Designing a minibinder for a bacterial DUF2281 domain-containing protein

The target is a DUF2281 domain-containing protein from bacteria.

Target sequence: MTNFHHGKITLEVPDELSEQLLRIGDRLPDLLALSLQQPLLPTKIYHDILDFLTSKPTPEQIIAFRPTAQMQERLNTLLIKSETGELTGTEKQELDEYERIEHLIIMLKAGSLPYLER

Starting binder sequence: MTERERQRVAIRALQELLRRSSRRNEFDEEEVAEAFRAAQAAGLTPDRIYLHAKAVLWDLGDNKLDQLFYRVYLKQRVAGGQLTQEEYEALQ

In silico complex, binder last:
Amino acid sequence: MTNFHHGKITLEVPDELSEQLLRIGDRLPDLLALSLQQPLLPTKIYHDILDFLTSKPTPEQIIAFRPTAQMQERLNTLLIKSETGELTGTEKQELDEYERIEHLIIMLKAGSLPYLER
Amino acid sequence: MTERERQRVAIRALQELLRRSSRRNEFDEEEVAEAFRAAQAAGLTPDRIYLHAKAVLWDLGDNKLDQLFYRVYLKQRVAGGQLTQEEYEALQ
């Protein structure tokens, strides 16, 4: 599956964000598409992530970033259902959204480690 | 044994290893990597394995173990072709 249909937009972003976005790489168009579509997760989750990123967090704050206890409990429930084959179609999509968000957070944390060593 | 059952066994093994490592304060990166690879061999993606590990790591609150598992995850992503070696080195 190589369905890359594209236009170009150009945005000016702070250097730190630019480096983090480059680490996301090929997943950035998918994340943007998910944000613009009707998400299955509460919009608040996406707003909290965006608010965090735009607050100019330090590398230490990025590495320490964790989901809320409520998000973690919901994720754990979905993971158990996945193990038992009990996910509904909507719940499978919800778990896939959590996976994409977690991947973004993982890559943001990875991109912050070099800055701590400087 | 079904694919789902194999995956569950691999997940439980990884999760128990993480709990034991934290409890004993003994961190063997290669042992964790082997458990990760076993879960991949059972059919789980690296990202899905990370979610299952995070369920345990969240409860443990052990920063050393978090960082160790994070390194294991990144190395398995490079070995799986999902990051280039250049990207991995830039993240160090």

Every structure and every verdict on binding here comes from prediction, not from measurement.

1. Problem: Would the Y50A+L74I mutant bind the target more weakly than the starting design, or more strongly? Solution: More strongly, by prediction, and it becomes the current lead. In binder helix 3, Tyr50 lies against target Glu102 and Ile106, whereas alanine only grazes Ile106. In helix 4, Ile74 reaches target Ala110, where leucine has no steady contact. Binder Lys54 loses its salt bridge to target Glu102, but binder Trp58, Asn63 and Gln67 find new partners. Either replacement could be responsible.

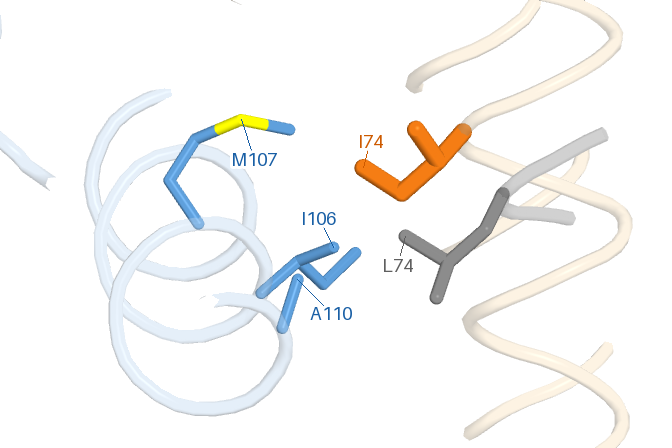
L74I, with the old side chain in gray, the new one in orange, and target Ile106, Met107 and Ala110 in blue. Each close-up shows one of several predicted models, with close polar atoms joined by dashes; only those that persist from model to model count as bonds in the text.

2. Problem: Compare R8F with the current lead: which binds more tightly? Solution: The lead is predicted to, and it stays. Arg8, in binder helix 1, hydrogen-bonds to the backbone of target Glu83. Phenylalanine rests against that residue but cannot donate the bond, which may explain the loss. Binder Leu51 also loses touch with target Leu79.

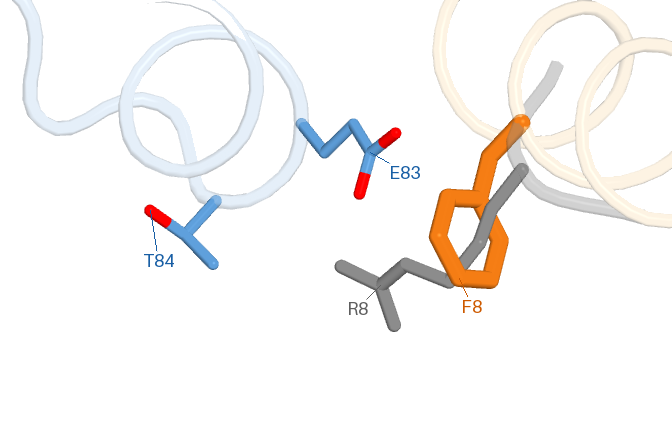
R8F beside target Glu83 and Thr84.

3. Problem: What is the verdict on Y70N? Solution: Very favourable: predicted binding improves greatly, and this mutant takes the lead. Tyr70, in binder helix 4, touches target Ile106 and hydrogen-bonds to Lys109, while asparagine keeps only the Ile106 contact. Although some contacts lapse elsewhere, binder Lys54 regains its salt bridge to target Glu102, binder Arg48 bonds to target Ser82, and binder Leu51 reaches target Leu95. Removing the bulky ring plausibly lets helix 3 settle better.

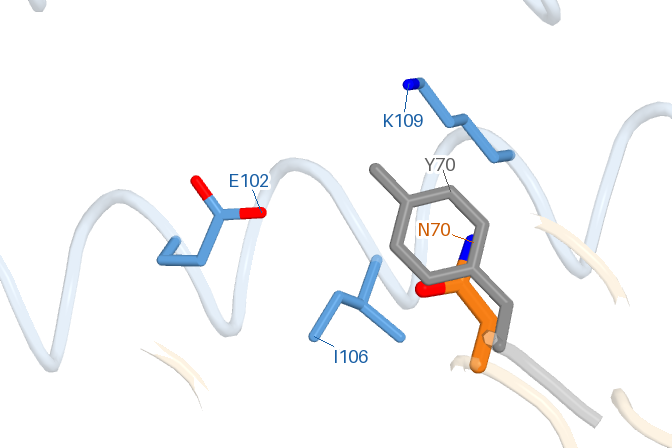
Y70N with target Glu102, Ile106 and Lys109.

4. Problem: Does K54A+R77L gain or lose affinity for the target? Solution: Neither; computed affinity is about the same, so the lead is kept. Alanine in binder helix 3 gives up the salt bridge to target Glu102 and the contact with Ile106. Leucine in helix 4 drops the hydrogen bond to target His103. These links may be dispensable, or a new salt bridge between binder Asp66 and target Arg66 may compensate.

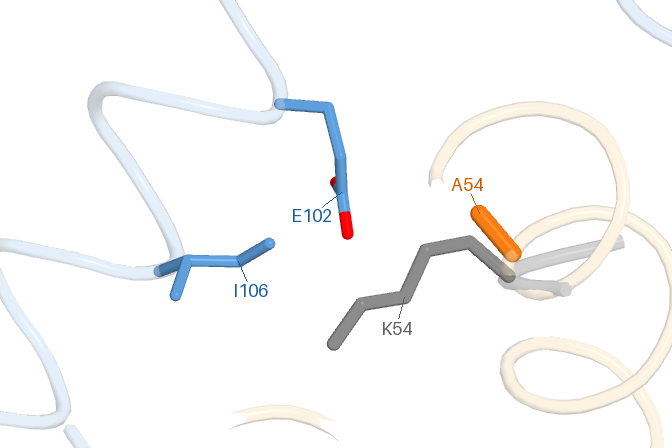
K54A facing target Glu102 and Ile106.

5. Problem: Would D47G+A55L+I74L bind more weakly than the current lead, or more strongly? Solution: Stronger binding is expected, and all three replacements carry forward. In binder helix 3, Gly47 removes a negative charge close to target Glu99. Ala55 scarcely reaches target Asn76 and Leu79, while leucine fits against both, along with Gln72 and Leu75. Binder position 74 returns to leucine, keeping target Ile106 but losing Met107. Less repulsion and fuller packing are both plausible causes, though neither is isolated.

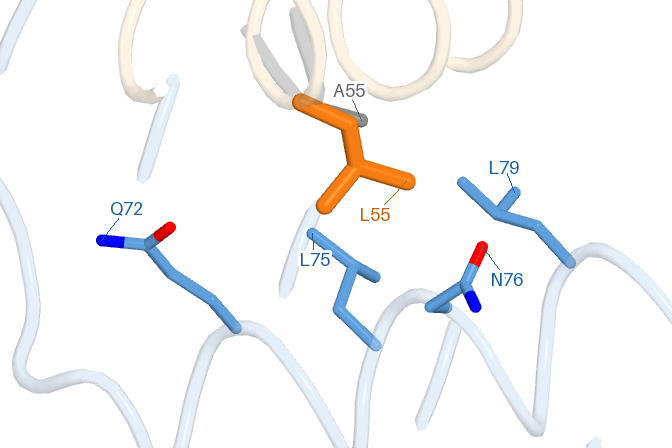
A55L among target Gln72, Leu75, Asn76 and Leu79.

6. Problem: Which binds more tightly, Q67L or the current lead? Solution: Neither; they look equivalent in the predictions, and the lead stands. Gln67, in binder helix 4, touches target Leu113. Leucine adds target Ile63, Lys109, Ser112 and Leu116. A nonpolar side chain would seem to suit this largely hydrophobic patch, so the contacts do not explain the lack of benefit.

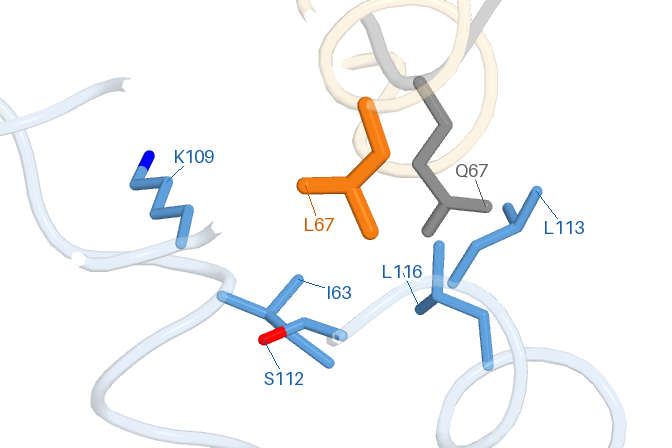
Q67L with target Ile63, Lys109, Ser112, Leu113 and Leu116.

7. Problem: What is the verdict on R48D+G61K+N63Q? Solution: Very unfavourable, with far weaker predicted binding, so it is set aside. In the lead, Arg48 of helix 3 forms salt bridges with target Asp96 and Glu99 and a hydrogen bond with Ser82. Binder Gly61, in a loop, and Asn63, in helix 4, only skim the target. The mutant cannot be placed reliably, so its contacts are unknown. Aspartate facing an acidic patch is the likeliest cause, although the other replacements may contribute.

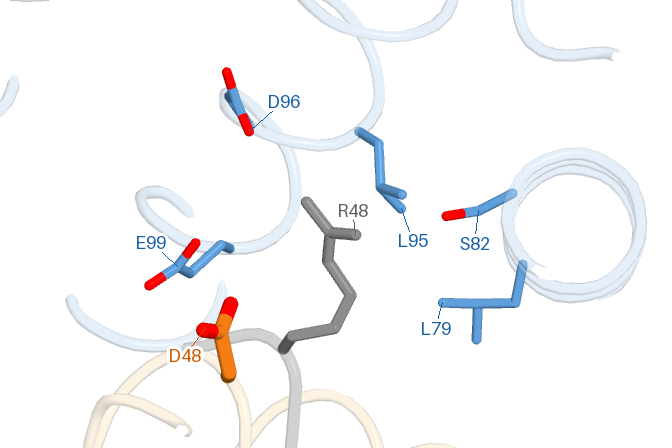
R48D with target Ser82, Leu95, Asp96 and Glu99.

8. Problem: Does Y73N gain or lose affinity? Solution: It loses predicted affinity, and tyrosine stays. Tyr73, in binder helix 4, hydrogen-bonds to target His103 and lies against both His103 and Ile106. The shorter asparagine keeps Ile106 but bonds to target Glu102 instead. That glutamate also trades its salt bridge with binder Lys54 for one with Arg77. The new polar links apparently do not make up for the ring's reach and surface.

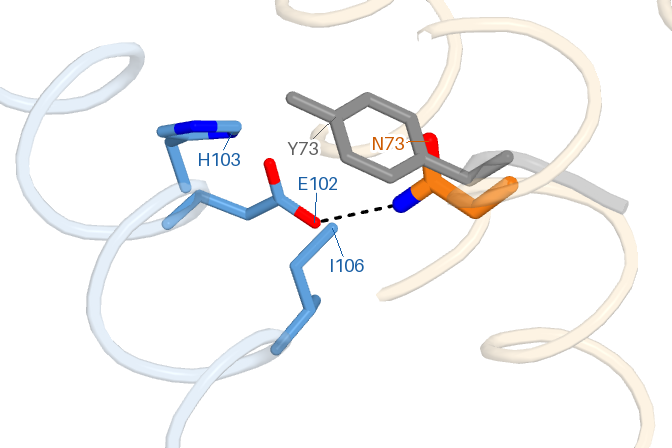
Y73N near target Glu102, His103 and Ile106.

9. Problem: Would L51N+N63G+Y73Q be a weaker or a stronger binder than the current lead? Solution: Far weaker, as modelled, and it is dropped. Leu51, in binder helix 3, nestles among target Leu75, Leu79, Leu95, Tyr98, Glu99 and Glu102; asparagine retains only Leu75 and Leu79. Binder Gln73 loses the bond to target His103, and Gly63 gives up a marginal contact. Stripping nonpolar surface from both 51 and 73 probably does the damage, in unknown shares.

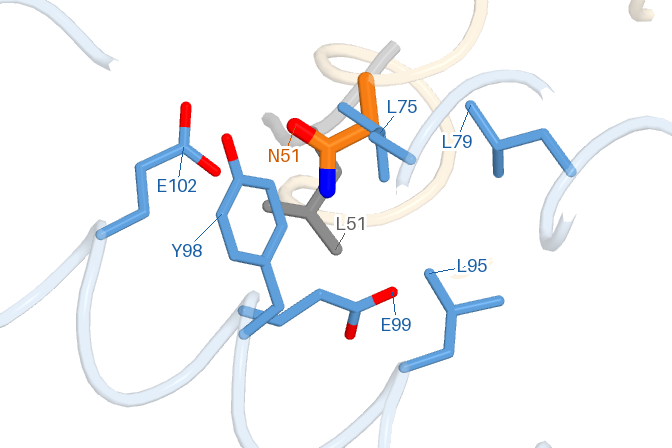
L51N among target Leu75, Leu79, Leu95 and Tyr98.

10. Problem: Between R8F+N63G and the current lead, which holds the target more tightly? Solution: Neither, by prediction, so the lead remains. In this lead, binder Arg8 only brushes target Glu83, so phenylalanine can lean on that residue with no hydrogen bond to forfeit. That may be why the result differs from mutant 2. Binder Gly63 sheds only faint contacts with target Ile63 and Ala64.

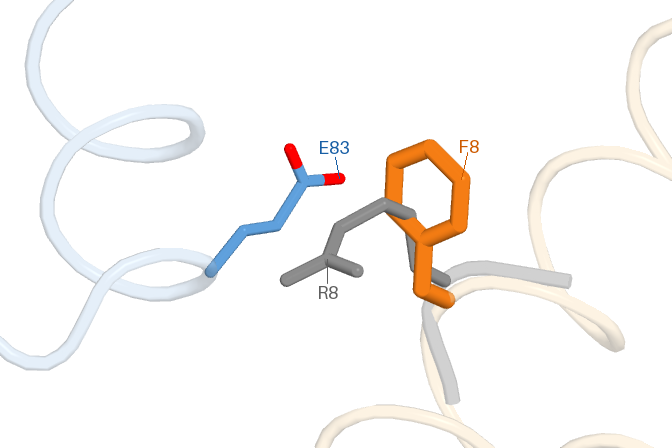
R8F next to target Glu83.

11. Problem: What is the verdict on A50L+L51R? Solution: Strongly unfavourable: computed binding is much weaker, and neither replacement is kept. In binder helix 3, Leu50 fills out against target Glu102 and Ile106, where alanine only grazes the latter. Arg51 forms salt bridges with target Asp96 and Glu99 but abandons Leu75, Tyr98 and Glu102. Binder Arg48 loses its bond to target Ser82 and sits near the target's positive Lys92. A charge at 51 may spoil the packing and displace Arg48, though bulk at 50 could also hurt.

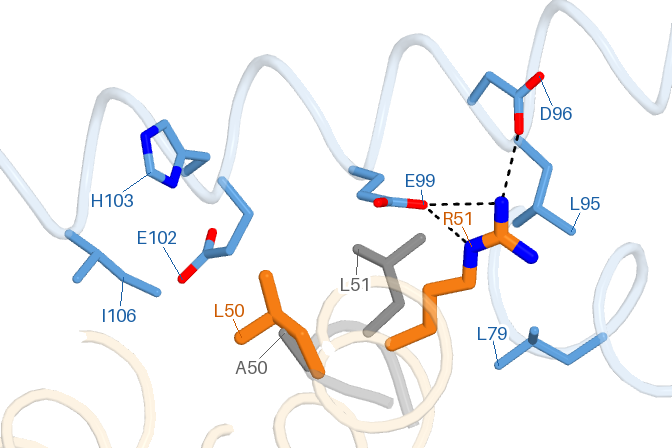
A50L+L51R with target Leu79, Leu95, Asp96, Glu99, Glu102 and Ile106.

12. Problem: Does affinity rise or fall with K54A+W58Y+N63I? Solution: Neither; predicted affinity holds roughly level, and the lead is unchanged. Binder Ala54 again forfeits the salt bridge to target Glu102. Also in helix 3, Tyr58 keeps tryptophan's contacts with target Arg66, Pro67 and Gln72, loses Leu75 and the backbone bond to Arg66, and hydrogen-bonds to Glu102. Binder Ile63 sits more fully against target Ile63 and Ala64. The gains and losses may cancel.

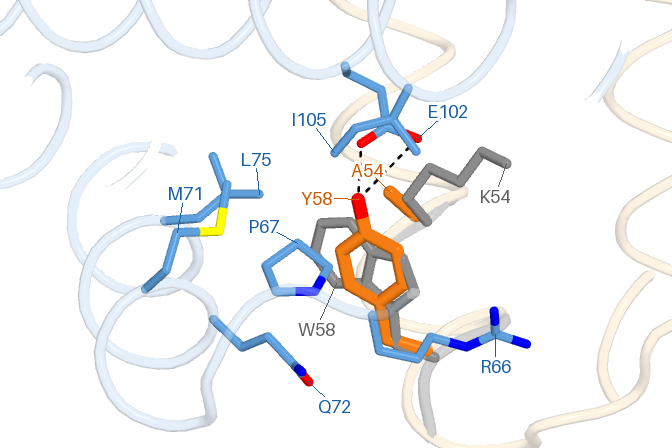
K54A+W58Y with target Arg66, Pro67, Gln72, Leu75 and Glu102.

13. Problem: Would L74M+R77P bind more weakly or more strongly than the current lead? Solution: Probably neither; the predictions are roughly equal, and the lead stays. In binder helix 4, Met74 keeps target Ile106 and adds Leu17 and Met107, while Pro77 loses the bond to target His103. Proline tends to disturb helices, and the binder does shift on the target, which makes the individual effects hard to read.

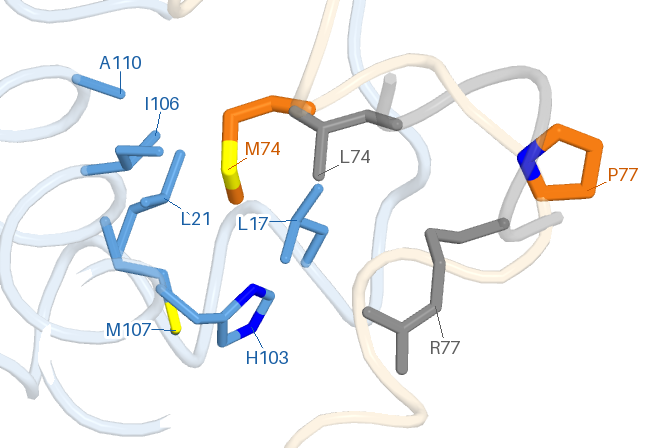
L74M+R77P with target Leu17, His103, Ile106 and Met107.

14. Problem: Compare R4N+A50V with the current lead: which is the tighter binder? Solution: Neither; they are computed to be about equal, and the mutant is not adopted. Arg4, in binder helix 1, bonds to the backbone of target Ser82 and lies along Glu83 and Thr84, whereas asparagine hardly reaches Glu83. Binder Val50 picks up target Glu102. Either Arg4 contributes little or valine offsets its loss.

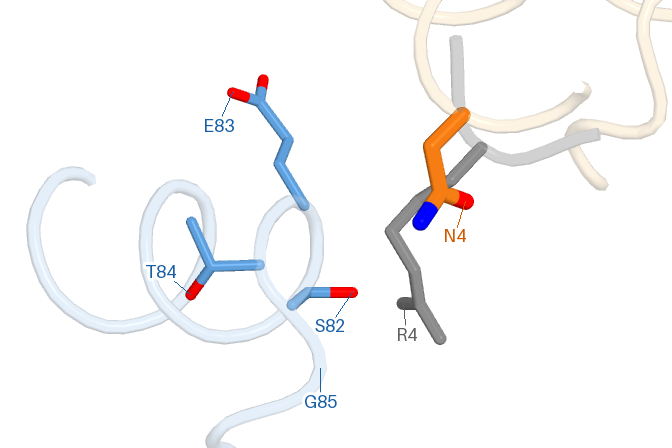
R4N beside target Ser82, Glu83, Thr84 and Gly85.

15. Problem: What is the verdict on R77L alone? Solution: Neutral. Predicted binding is essentially unchanged, and arginine stays. Binder Leu77 cannot hydrogen-bond to target His103 and only brushes it, and binder Tyr73 no longer rests against that histidine. With the replacement isolated, the bond from Arg77 appears to add little, in agreement with mutants 4 and 13.

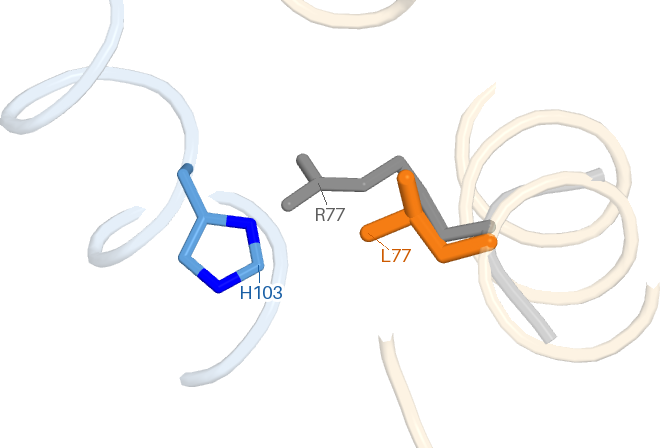
R77L next to target His103.

16. Problem: Does R48K+G61Q+N70F gain or lose affinity? Solution: It is predicted to lose affinity, so the lead holds. Binder Lys48 keeps the salt bridge to target Glu99 but lacks arginine's links to Asp96 and Ser82. Gln61, in the binder's loop, settles against target Arg66, and binder Phe70 adds target Lys109 to the Ile106 contact. Lysine may bridge fewer partners than arginine's broad tip can, and a ring at 70 may undo the benefit seen in mutant 3. These effects cannot be separated here.

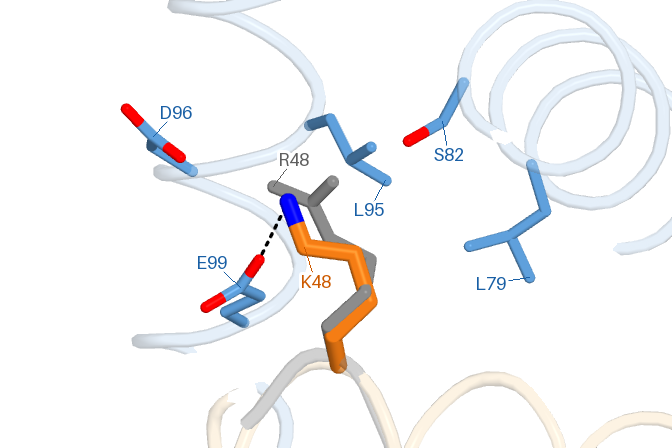
R48K with target Ser82, Leu95, Asp96 and Glu99.

17. Problem: Would L51Y bind more weakly than the current lead, or more strongly? Solution: More weakly, the prediction says, and leucine is retained. Binder Tyr51 keeps most of leucine's neighbours and hydrogen-bonds to the backbone of target Tyr98, but loses Leu95. The salt bridge from binder Arg12 to target Glu83 also disappears. The long, flat ring probably fits this site less well than a compact, branched side chain.

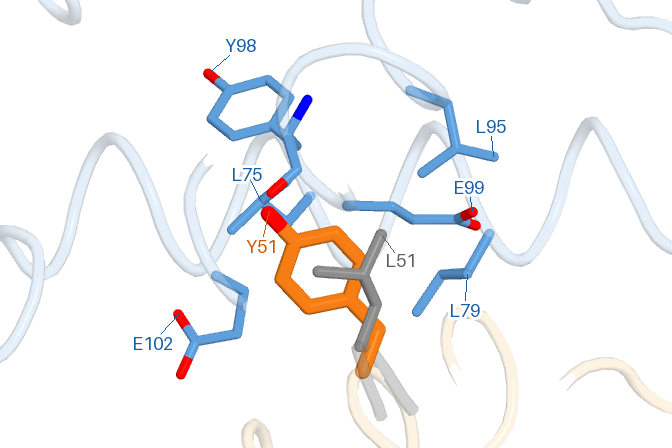
L51Y among target Leu75, Leu79, Leu95 and Tyr98.

18. Problem: Which binds more tightly, H52F+D59G+L74K or the current lead? Solution: The lead does, by a wide predicted margin, and it is kept. Its His52, in helix 3, touches target Leu79 and Glu83, its Leu74 meets target Ile106, and its Asp59 has no steady partner. No trustworthy bound arrangement emerges for the mutant. Lysine may put a charge against nonpolar surface, glycine may loosen helix 3, or phenylalanine may suit Glu83 poorly; the cause is unresolved.

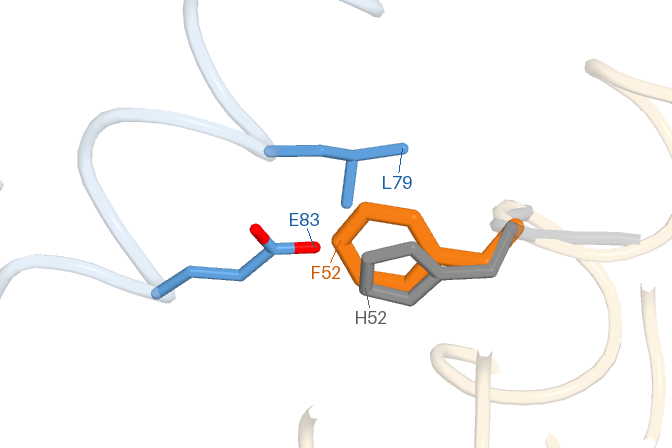
H52F, with the mutant laid onto the earlier design's pose, beside target Leu79 and Glu83.

19. Problem: What is the verdict on L51I? Solution: Neutral, with about the same expected binding, so the lead stands. Binder Ile51 keeps target Leu79, Tyr98, Glu99 and Glu102 while letting go of Leu75 and Leu95. Set beside the mutants carrying asparagine, arginine or tyrosine here, this suggests that size and hydrophobic character matter more than any single contact.

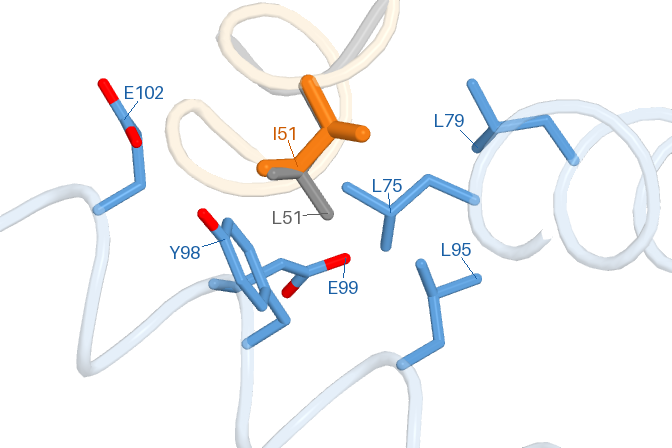
L51I among target Leu75, Leu79, Leu95, Tyr98, Glu99 and Glu102.

The best design overall is mutant 5, which differs from the start by D47G+Y50A+A55L+Y70N and is predicted to bind far more strongly.

Final binder sequence: MTERERQRVAIRALQELLRRSSRRNEFDEEEVAEAFRAAQAAGLTPGRIALHAKLVLWDLGDNKLDQLFNRVYLKQRVAGGQLTQEEYEALQ

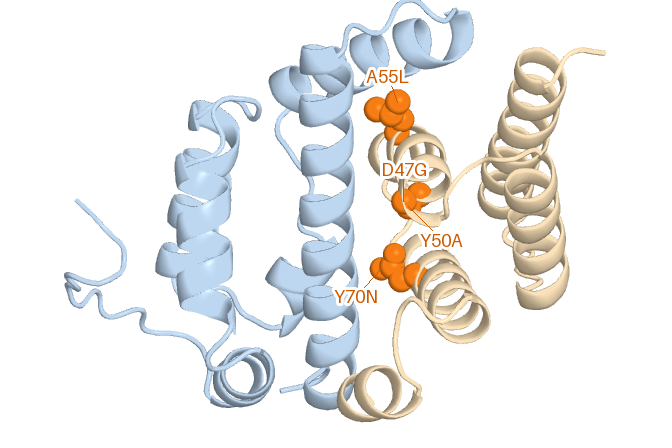
The whole final complex, with the target in pale blue, the binder in pale orange and the side chains that differ from the start as orange spheres.

The predictions favour an interface carried by binder helices 3 and 4. At binder position 51 they prefer leucine or isoleucine, seated against target Leu79, Tyr98 and their neighbours. Arginine at 48 suits target Asp96, Glu99 and Ser82. Leucine at 55 covers target Leu75 and Leu79, and an uncharged residue at 47 avoids repelling target Glu99. The evidence for 47, 48 and 55, however, comes only from combined replacements. An aromatic residue at 58 covers target Arg66, Pro67 and Gln72. In helix 4, single replacements support tyrosine at 73, reaching target His103 and Ile106, and the small, polar asparagine at 70.

The predictions argue against an acid at binder position 47 or 48, a polar, charged or aromatic residue at 51, a ring at 70 and perhaps at 50, and a shorter amide at 73. Binder His52, Asp59 and Leu74 should be changed with caution, since replacing them together is very costly. Binder positions 4, 54, 63, 67 and 77 appear more tolerant, with contacts added or removed there making little difference to predicted binding.